Swapping residues in an antibody against a Cro/C1-type helix-turn-helix protein

The target is a Cro/C1-type HTH DNA-binding domain-containing protein: MDGMDIKIAISLNKLLVASKIFKKIDDKLDPIATSYNKIALDADIRKATVSDTFNSKSIPRSTTLILIVEAMGYKLYDFAKIYDSITNDEILEFEKSITKH

The starting antibody Fv, with heavy (HC) and light (LC) chains each numbered sequentially: VH: QVHLVQSGSELKKPGASVKVSCKASGYFFSAFVIKWVRQAPGQGLEWMGWIIADNGKPAYAQGFTGRFVFSLDTSVDTAFLEISSLKTEDTGIYYCATGFTARDGDKIIISSVFLVWGRGTLVTVSS VL: QSVLTQPPSASGTPGQSVNISCSGSSSNIGRNSVYWYQQLPGTAPKLLIYRNNKRLSGVPDRFSGSKSDTSASLAISGLRSEDEADYYCATWDSSLNRDLFGGGTKLTVL

Computed backbone of the complex, before any changes:
Amino acid sequence: MDGMDIKIAISLNKLLVASKIFKKIDDKLDPIATSYNKIALDADIRKATVSDTFNSKSIPRSTTLILIVEAMGYKLYDFAKIYDSITNDEILEFEKSITKH
Amino acid sequence: QVHLVQSGSELKKPGASVKVSCKASGYFFSAFVIKWVRQAPGQGLEWMGWIIADNGKPAYAQGFTGRFVFSLDTSVDTAFLEISSLKTEDTGIYYCATGFTARDGDKIIISSVFLVWGRGTLVTVSS
Amino acid sequence: QSVLTQPPSASGTPGQSVNISCSGSSSNIGRNSVYWYQQLPGTAPKLLIYRNNKRLSGVPDRFSGSKSDTSASLAISGLRSEDEADYYCATWDSSLNRDLFGGGTKLTVL
């Protein structure tokens, strides 16, 4: 359903923010992908597919979702816990950030 | 935000066992390494080892390879430290702290940071 | 273990500066980033300095870290009474494949 793409995008963005923090703190973690380009390279998918998924422009196939999550150094379990916790307020806040301007 | 909640203080007699828990809040448990640190009264921090949340594989510092066991319950994002055959010299505060891991091919890289710390669990061993 | 050597104590008066040294080797400080932890009395340690010289968010800019060869230093300028704590350097040892803590330095502000 329509809200699914938004919940996927929010969940992936929360993982990405965390990965950027981890990598900032400890340079031994430099292999963690923290840009759309690096995620796409590591997942062997197009950068546009990554960008569209993170910005709720498309719903990824399950394999694409798993590859993106794993490229950032997480398991699907980590994504699922975030996905199940997303509130309506978070959905509204995300929609404002992507549809205006 | 990640928080580590440790179990409460323990008072034990020599020869008993204790199990300290360290529950992680948040969404990133499988990306964690849980590191254990002991601090005896009036002493410095002593690294005890770690357990990798991804695969449950522990590593122990020299001197902690016998009576000390790290374990996990991933269904509740909790790490455990069990100390058997307690001695009075085991008295101290036991901290858990998080670091992170990254995959580089088949290898898991373990971060050098102790980023988030539990409040510590005081274990007192006396007769 | 004194693989990373710190002075056991340091002191200064309010407004002064103090440096806390941390000596290691080529297998640890020489090739790996250094981290500094503050432990206020009765509390858990907390990260101050990461990757040799970077302050964690919320850490005052009077705290600074540096590293040269196999040694590291934590500098605290404009000392305040709230800086009275134990300070630990930490790093990875590539030869031992282990975390290392320094022995800790008790800072007294007179």
């Amino acid at each position: 359903m329509d809200g699914m793409d938004i919940k996927i995008a929010i969940s992936l963005n929360k993982l990405l923010v965390a990965s950027k923090i981890f990598k900032k703190i400890d340079d031994k973690l430099d292999p963690i992908a923290t840009s759309y380009n690096k995620i796409a390279l590591d997942a062997d998918i197009r950068k546009a597919t990554v960008s569209d998924t993170f910005n709720s422009k498309s719903i990824p196939r399950s394999t694409t979702l798993i590859l993106i999550v794993e490229a950032m150094g997480y398991k699907l379990y980590d994504f699922a816990k975030i996905y199940d916790s997303i509130t309506n307020d978070e959905i509204l806040e995300f929609e404002k950030s992507i549809t205006k301007h | 935000q990640v928080h580590l909640v440790q179990s409460g203080s323990e008072l034990k007699k020599p020869g008993a066992s204790v199990k300290v828990s360290c529950k992680a809040s948040g969404y990133f448990f499988s990306a964690f390494v849980i590191k254990w640190v002991r601090q005896a009264p009036g002493q410095g921090l002593e690294w005890m080892g770690w357990i990798i949340a991804d695969n449950g594989k522990p590593a122990y510092a020299q001197g902690f390879t016998g009576r000390f066991v790290f374990s996990l319950d991933t269904s509740v994002d909790t790490a455990f430290l069990e100390i058997s055959s307690l001695k009075t010299e085991d008295t101290g505060i036991y901290y858990c702290a998080t670091g992170f891991t990254a995959r580089d091919g088949d290898k898991i890289i373990i971060s050098s940071v102790f980023l988030v710390w539990g409040r510590g669990t005081l274990v007192t061993v006396s007769s | 273990q004194s693989v990373l050597t710190q002075p056991p104590s340091a002191s200064g008066t309010p407004g002064q500066s103090v440096n806390i040294s941390c000596s290691g080797s080529s297998s640890n400080i020489g090739r790996n980033s250094v981290y500094w932890y503050q432990q206020l009395p009765g509390t858990a340690p907390k990260l101050l300095i990461y990757r040799n010289n970077k302050r964690l968010s919320g850490v005052p800019d009077r705290f600074s870290g540096s590293k040269s060869d196999t040694s590291a230093s934590l500098a605290i300028s404009g000392l305040r009474s709230e800086d009275e704590a134990d300070y630990y350097c930490a790093t990875w040892d590539s030869s031992l494949n282990r975390d290392l803590f320094g022995g800790g330095t008790k800072l007294t502000v007179l």

Every structure and binding outcome here is a computer prediction, not a measurement.

The first step puts arginine in place of LC Tyr50, in the framework, and the design ranks lower than the start, which remains the template. Like tyrosine, arginine lies against target Lys24 and Ile25. It gains a hydrogen bond to the Lys24 backbone, but neighboring LC Arg51 loses its own. Extra positive charge may be unwelcome beside a lysine.

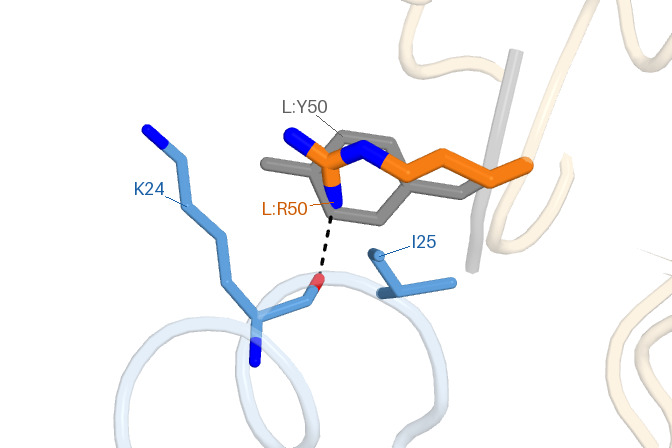
Arginine replacing LC Tyr50 near target Lys24 and Ile25, with the old side chain gray, the new one orange and target residues blue. These views use one predicted model apiece and draw its polar contacts as dashes; the description keeps to bonds found in a majority of the models.

Glutamine in place of HC Ser111, in CDR-H3, has a strongly negative predicted effect. It keeps serine's contacts with target Asp26 and Leu29 and hydrogen-bonds to the Phe22 backbone. Elsewhere, though, the HC loses hydrogen bonds to target Lys75 and Tyr77, suggesting that the longer side chain shifts the whole fit.

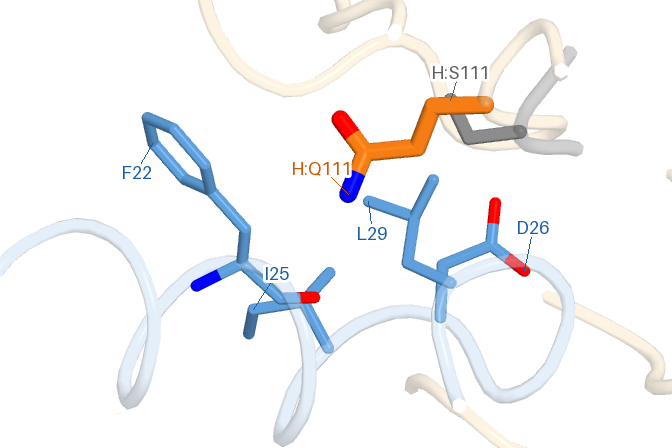
Glutamine replacing HC Ser111, with target Phe22, Ile25, Asp26 and Leu29.

With asparagine in place of LC Arg51, in CDR-L2, the ranking holds level and the template stays. Asparagine keeps the hydrogen bond to the target's Lys24 backbone, adds one to the Asp27 backbone and gives up contact with Ile25. A positive charge seems unnecessary here.

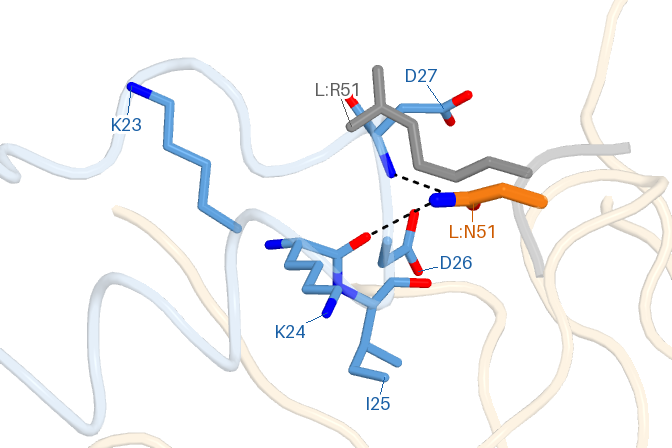
Asparagine replacing LC Arg51, beside target Lys23 through Asp27.

Lysine in place of HC Arg103, in CDR-H3, ranks higher and becomes the template. Both side chains are positively charged and only graze target Pro31, so the contacts do not explain the gain.

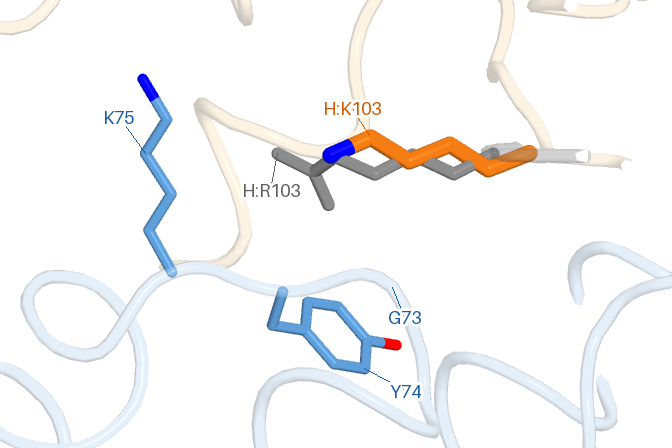
Lysine replacing HC Arg103, with target Gly73, Tyr74 and Lys75.

The next step pairs glycine in place of HC Phe28, in CDR-H1, with arginine in place of HC Phe100, in CDR-H3. The predicted effect is positive, and both swaps join the template. Glycine largely vacates the ring's spot against target Leu15, Ala18, Phe22 and Tyr74, while the adjacent HC Phe29 gains a backbone hydrogen bond to target Asp78.

At HC 100, phenylalanine rested on target Phe22 and Leu29. Arginine lies along Phe22 and Ile32 and hydrogen-bonds to Ser19, Tyr74 and the Met72 backbone. A greasy stem with a polar tip plausibly suits this mixed surface, though neither swap can take the credit alone.

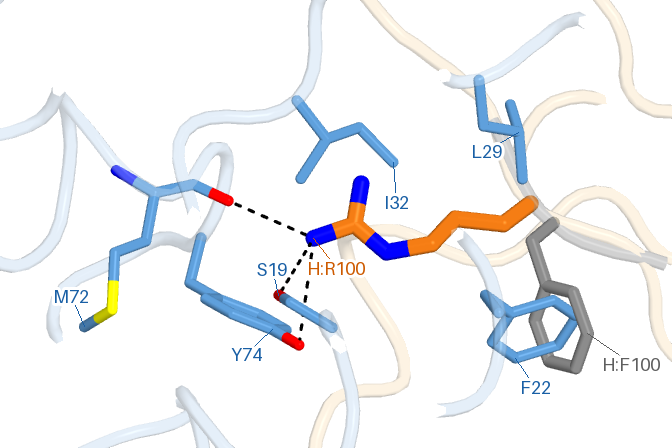
Arginine replacing HC Phe100, among target Ser19, Phe22, Leu29, Ile32, Met72 and Tyr74.

Serine in place of HC Arg100 ranks lower. It still touches target Phe22 but loses Ile32 and all of arginine's hydrogen bonds, apparently being too short to reach those partners.

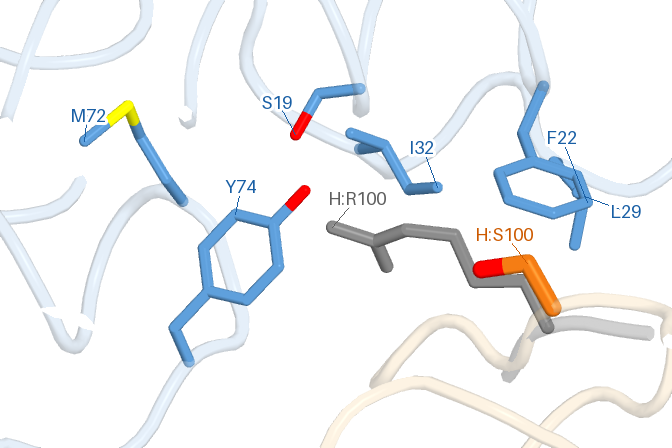
Serine replacing HC Arg100, with target Ser19, Phe22, Met72 and Tyr74.

Leucines in place of both HC Gly28 and HC Ser30 also rank below the template. HC Leu28 meets target Tyr74, and HC Leu30 sits against Lys75 and Tyr77 but cannot make serine's side-chain hydrogen bond to Asp78. HC Asp54 also loses its backbone hydrogen bond to target Lys75. Either leucine could be responsible.

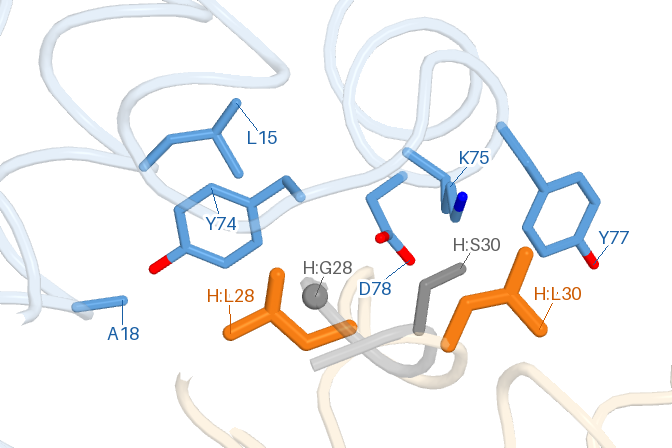
Leucines replacing HC Gly28 and Ser30, near target Tyr74, Lys75, Tyr77 and Asp78.

For glutamate in place of HC Ala102, in CDR-H3, with phenylalanine in place of LC Leu56, in CDR-L2, the predicted effect is negative. Alanine nestles against target Leu29 and Ile32, whereas glutamate meets Pro31 and Ile32. The phenylalanine firms up a faint contact with target Ile25. An unpartnered charge on a hydrophobic patch is a plausible cost, but the swaps are not separated.

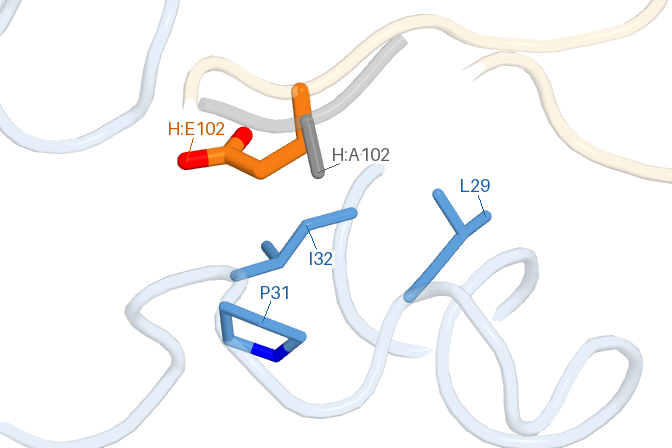
Glutamate replacing HC Ala102, beside target Leu29, Pro31 and Ile32.

Asparagine in place of HC Arg100, together with proline in place of HC Ile109, ranks far lower. Like serine, asparagine retains only target Phe22. Isoleucine covered target Lys28 and Pro31, while proline just brushes Lys28, so both ends of CDR-H3 give up contact.

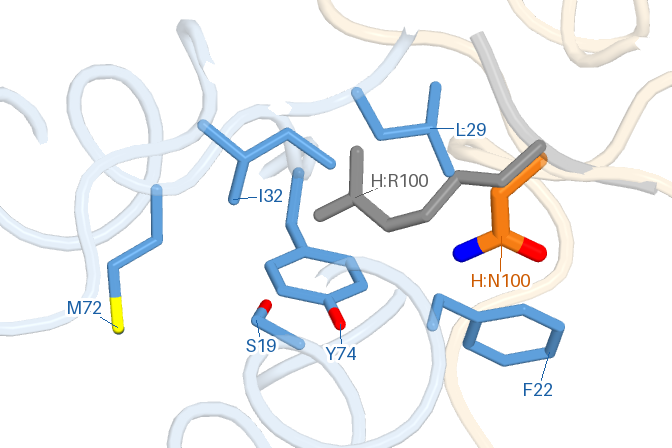
Asparagine replacing HC Arg100, with target Ser19, Phe22, Met72 and Tyr74.

Asparagine in place of HC Gly28 and tyrosine in place of HC Arg100 give a strongly negative predicted effect. Tyrosine keeps the hydrogen bonds to target Ser19 and Tyr74 and makes broad hydrophobic contact, but misses the Met72 backbone. Asparagine settles against Tyr74, and CDR-H1 loses backbone hydrogen bonds to target Asp78 and Lys81. The trouble may lie in that loop as much as at HC 100.

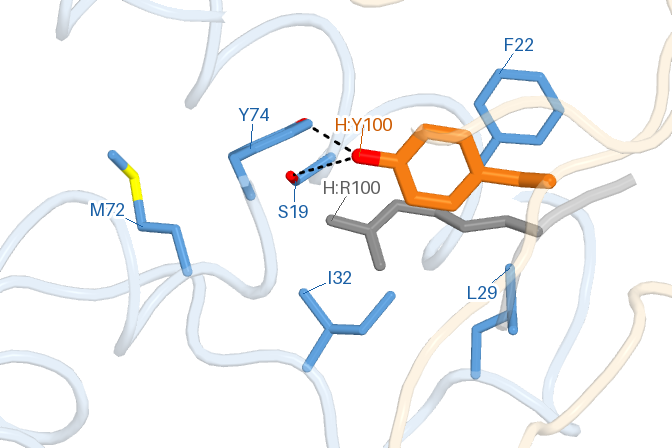
Tyrosine replacing HC Arg100, among target Ser19, Phe22, Leu29, Ile32, Met72 and Tyr74.

With methionine in place of HC Tyr27 and asparagine in place of HC Phe29, the design ranks far lower. Tyrosine leaned on target Lys14 and Ile82, whereas methionine finds no lasting partner. Asparagine touches target Tyr74 and Asp78, but the backbone hydrogen bonds to Asp78 from this position and to Lys81 from HC Gly26 disappear. The aromatic rings may help hold CDR-H1 in shape.

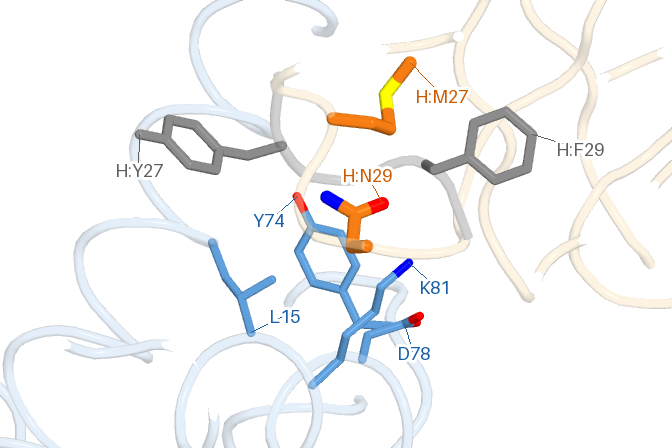
Methionine and asparagine replacing HC Tyr27 and Phe29, the old binder overlaid on the new pose, with target Leu15, Tyr74, Asp78 and Lys81.

Threonine in place of HC Ser112 leaves the ranking about where it was, and the template is kept. The backbone hydrogen bond to target Asp26 survives, while serine's bond to Lys28 goes and appears dispensable.

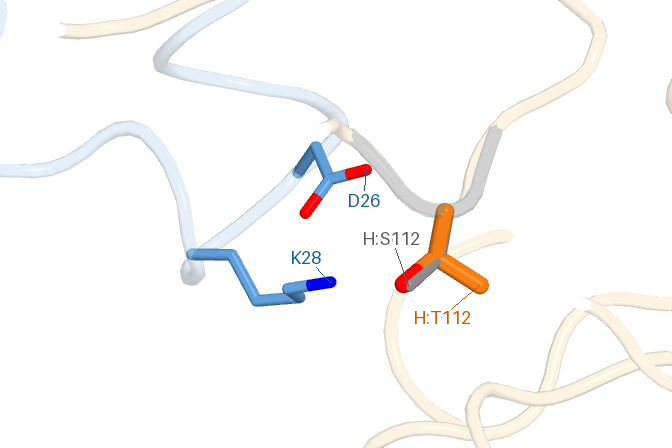
Threonine replacing HC Ser112, beside target Asp26 and Lys28.

The predicted effect of glycine in place of LC Ser33, in CDR-L1, is neutral, so serine stays. Its hydrogen bond to target Asp27 vanishes, but LC Arg51 forms a salt bridge to that residue, perhaps compensating.

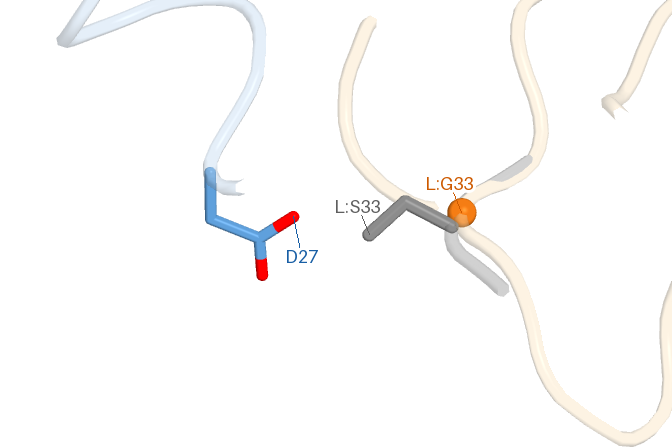
Glycine replacing LC Ser33, near target Asp27.

Glycine in place of LC Arg51 ranks alongside the template and is not adopted. The hydrogen bond to the target's Lys24 backbone and the Asp27 contact go, leaving a faint touch on Ile25, which LC Leu56 now meets. As with asparagine, little seems to depend on this side chain.

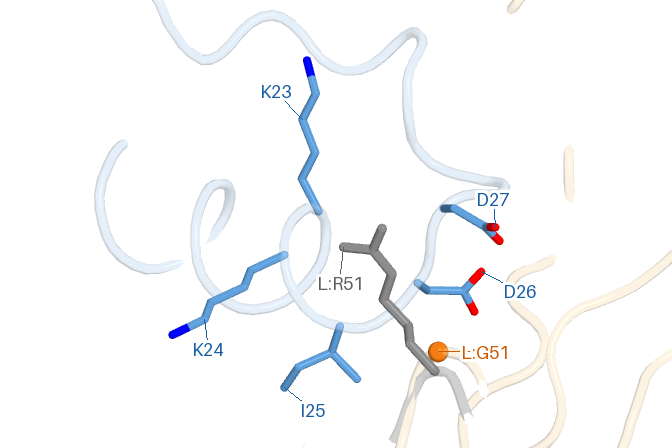
Glycine replacing LC Arg51, beside target Lys23 through Asp27.

Leucine in place of HC Thr101, combined with valine in place of LC Tyr50, makes no real difference to the ranking or the template. Both threonine and leucine only skim the target near Ile32. Valine keeps tyrosine's contact with target Ile25 but loses Lys24, hinting that a smaller uncharged residue can serve here.

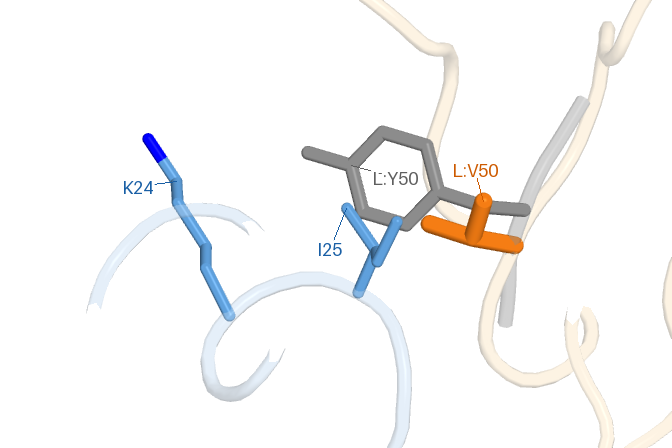
Valine replacing LC Tyr50, with target Lys24 and Ile25.

Tryptophan in place of HC Ser30, with lysine in place of HC Asp54 in CDR-H2, also ranks about even and is not kept. Tryptophan loses serine's side-chain hydrogen bond to target Asp78, keeps the backbone one and spreads over Lys75, Tyr77 and Asp78. Lysine trades aspartate's salt bridge and backbone bond with target Lys75 for a hydrogen bond to the Gly73 backbone. Gains and losses may cancel.

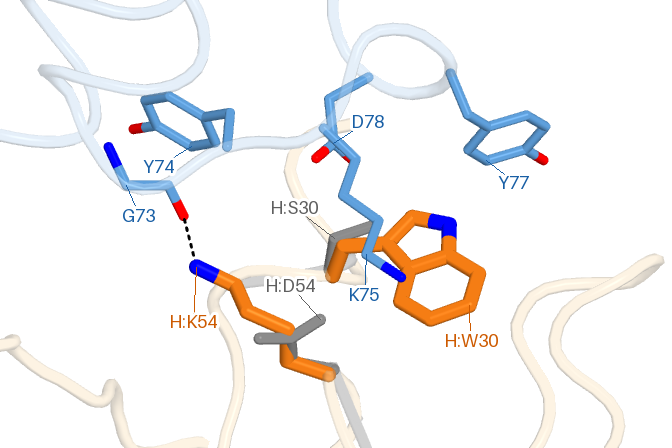
Tryptophan and lysine replacing HC Ser30 and Asp54, near target Gly73, Tyr74, Lys75, Tyr77 and Asp78.

The best design carries HC Gly28, Arg100 and Lys103, ranks far higher than the start and has a confidently predicted interface: VH: QVHLVQSGSELKKPGASVKVSCKASGYGFSAFVIKWVRQAPGQGLEWMGWIIADNGKPAYAQGFTGRFVFSLDTSVDTAFLEISSLKTEDTGIYYCATGRTAKDGDKIIISSVFLVWGRGTLVTVSS VL: QSVLTQPPSASGTPGQSVNISCSGSSSNIGRNSVYWYQQLPGTAPKLLIYRNNKRLSGVPDRFSGSKSDTSASLAISGLRSEDEADYYCATWDSSLNRDLFGGGTKLTVL

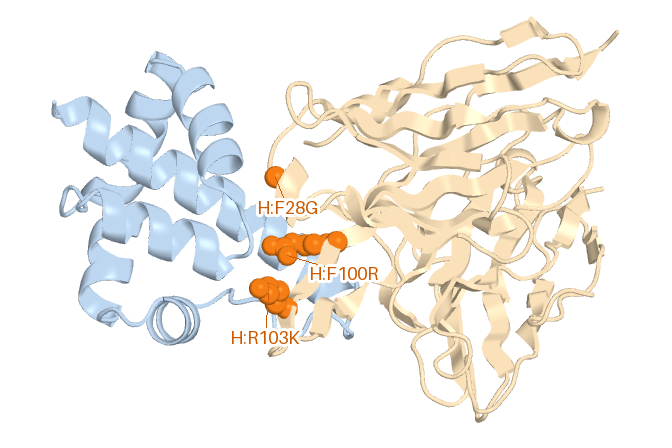
The final complex, target pale blue and binder pale orange, with side chains changed from the start as orange spheres.

Against this target, the predictions favor an interface carried by CDR-H3 and CDR-H1. At HC 100 they favor arginine, long enough to cross target Phe22 and Ile32 and hydrogen-bond to Ser19, Tyr74 and Met72. They also prefer lysine at HC 103 and serine over glutamine at HC 111. Evidence from paired swaps points to alanine at HC 102 and isoleucine at HC 109 for the target's Lys28 to Ile32 loop. It also points to glycine at HC 28 between aromatic residues, with the CDR-H1 backbone bonded to target Asp78 and Lys81.

LC 33, LC 51 and HC 112 look tolerant of the swaps tried. The predictions disfavor arginine at LC 50, short polar residues at HC 100 and, less certainly, an acid at HC 102. Above all, they warn against gaining a local contact while the hydrogen bonds to the target's Lys75 to Lys81 stretch come apart.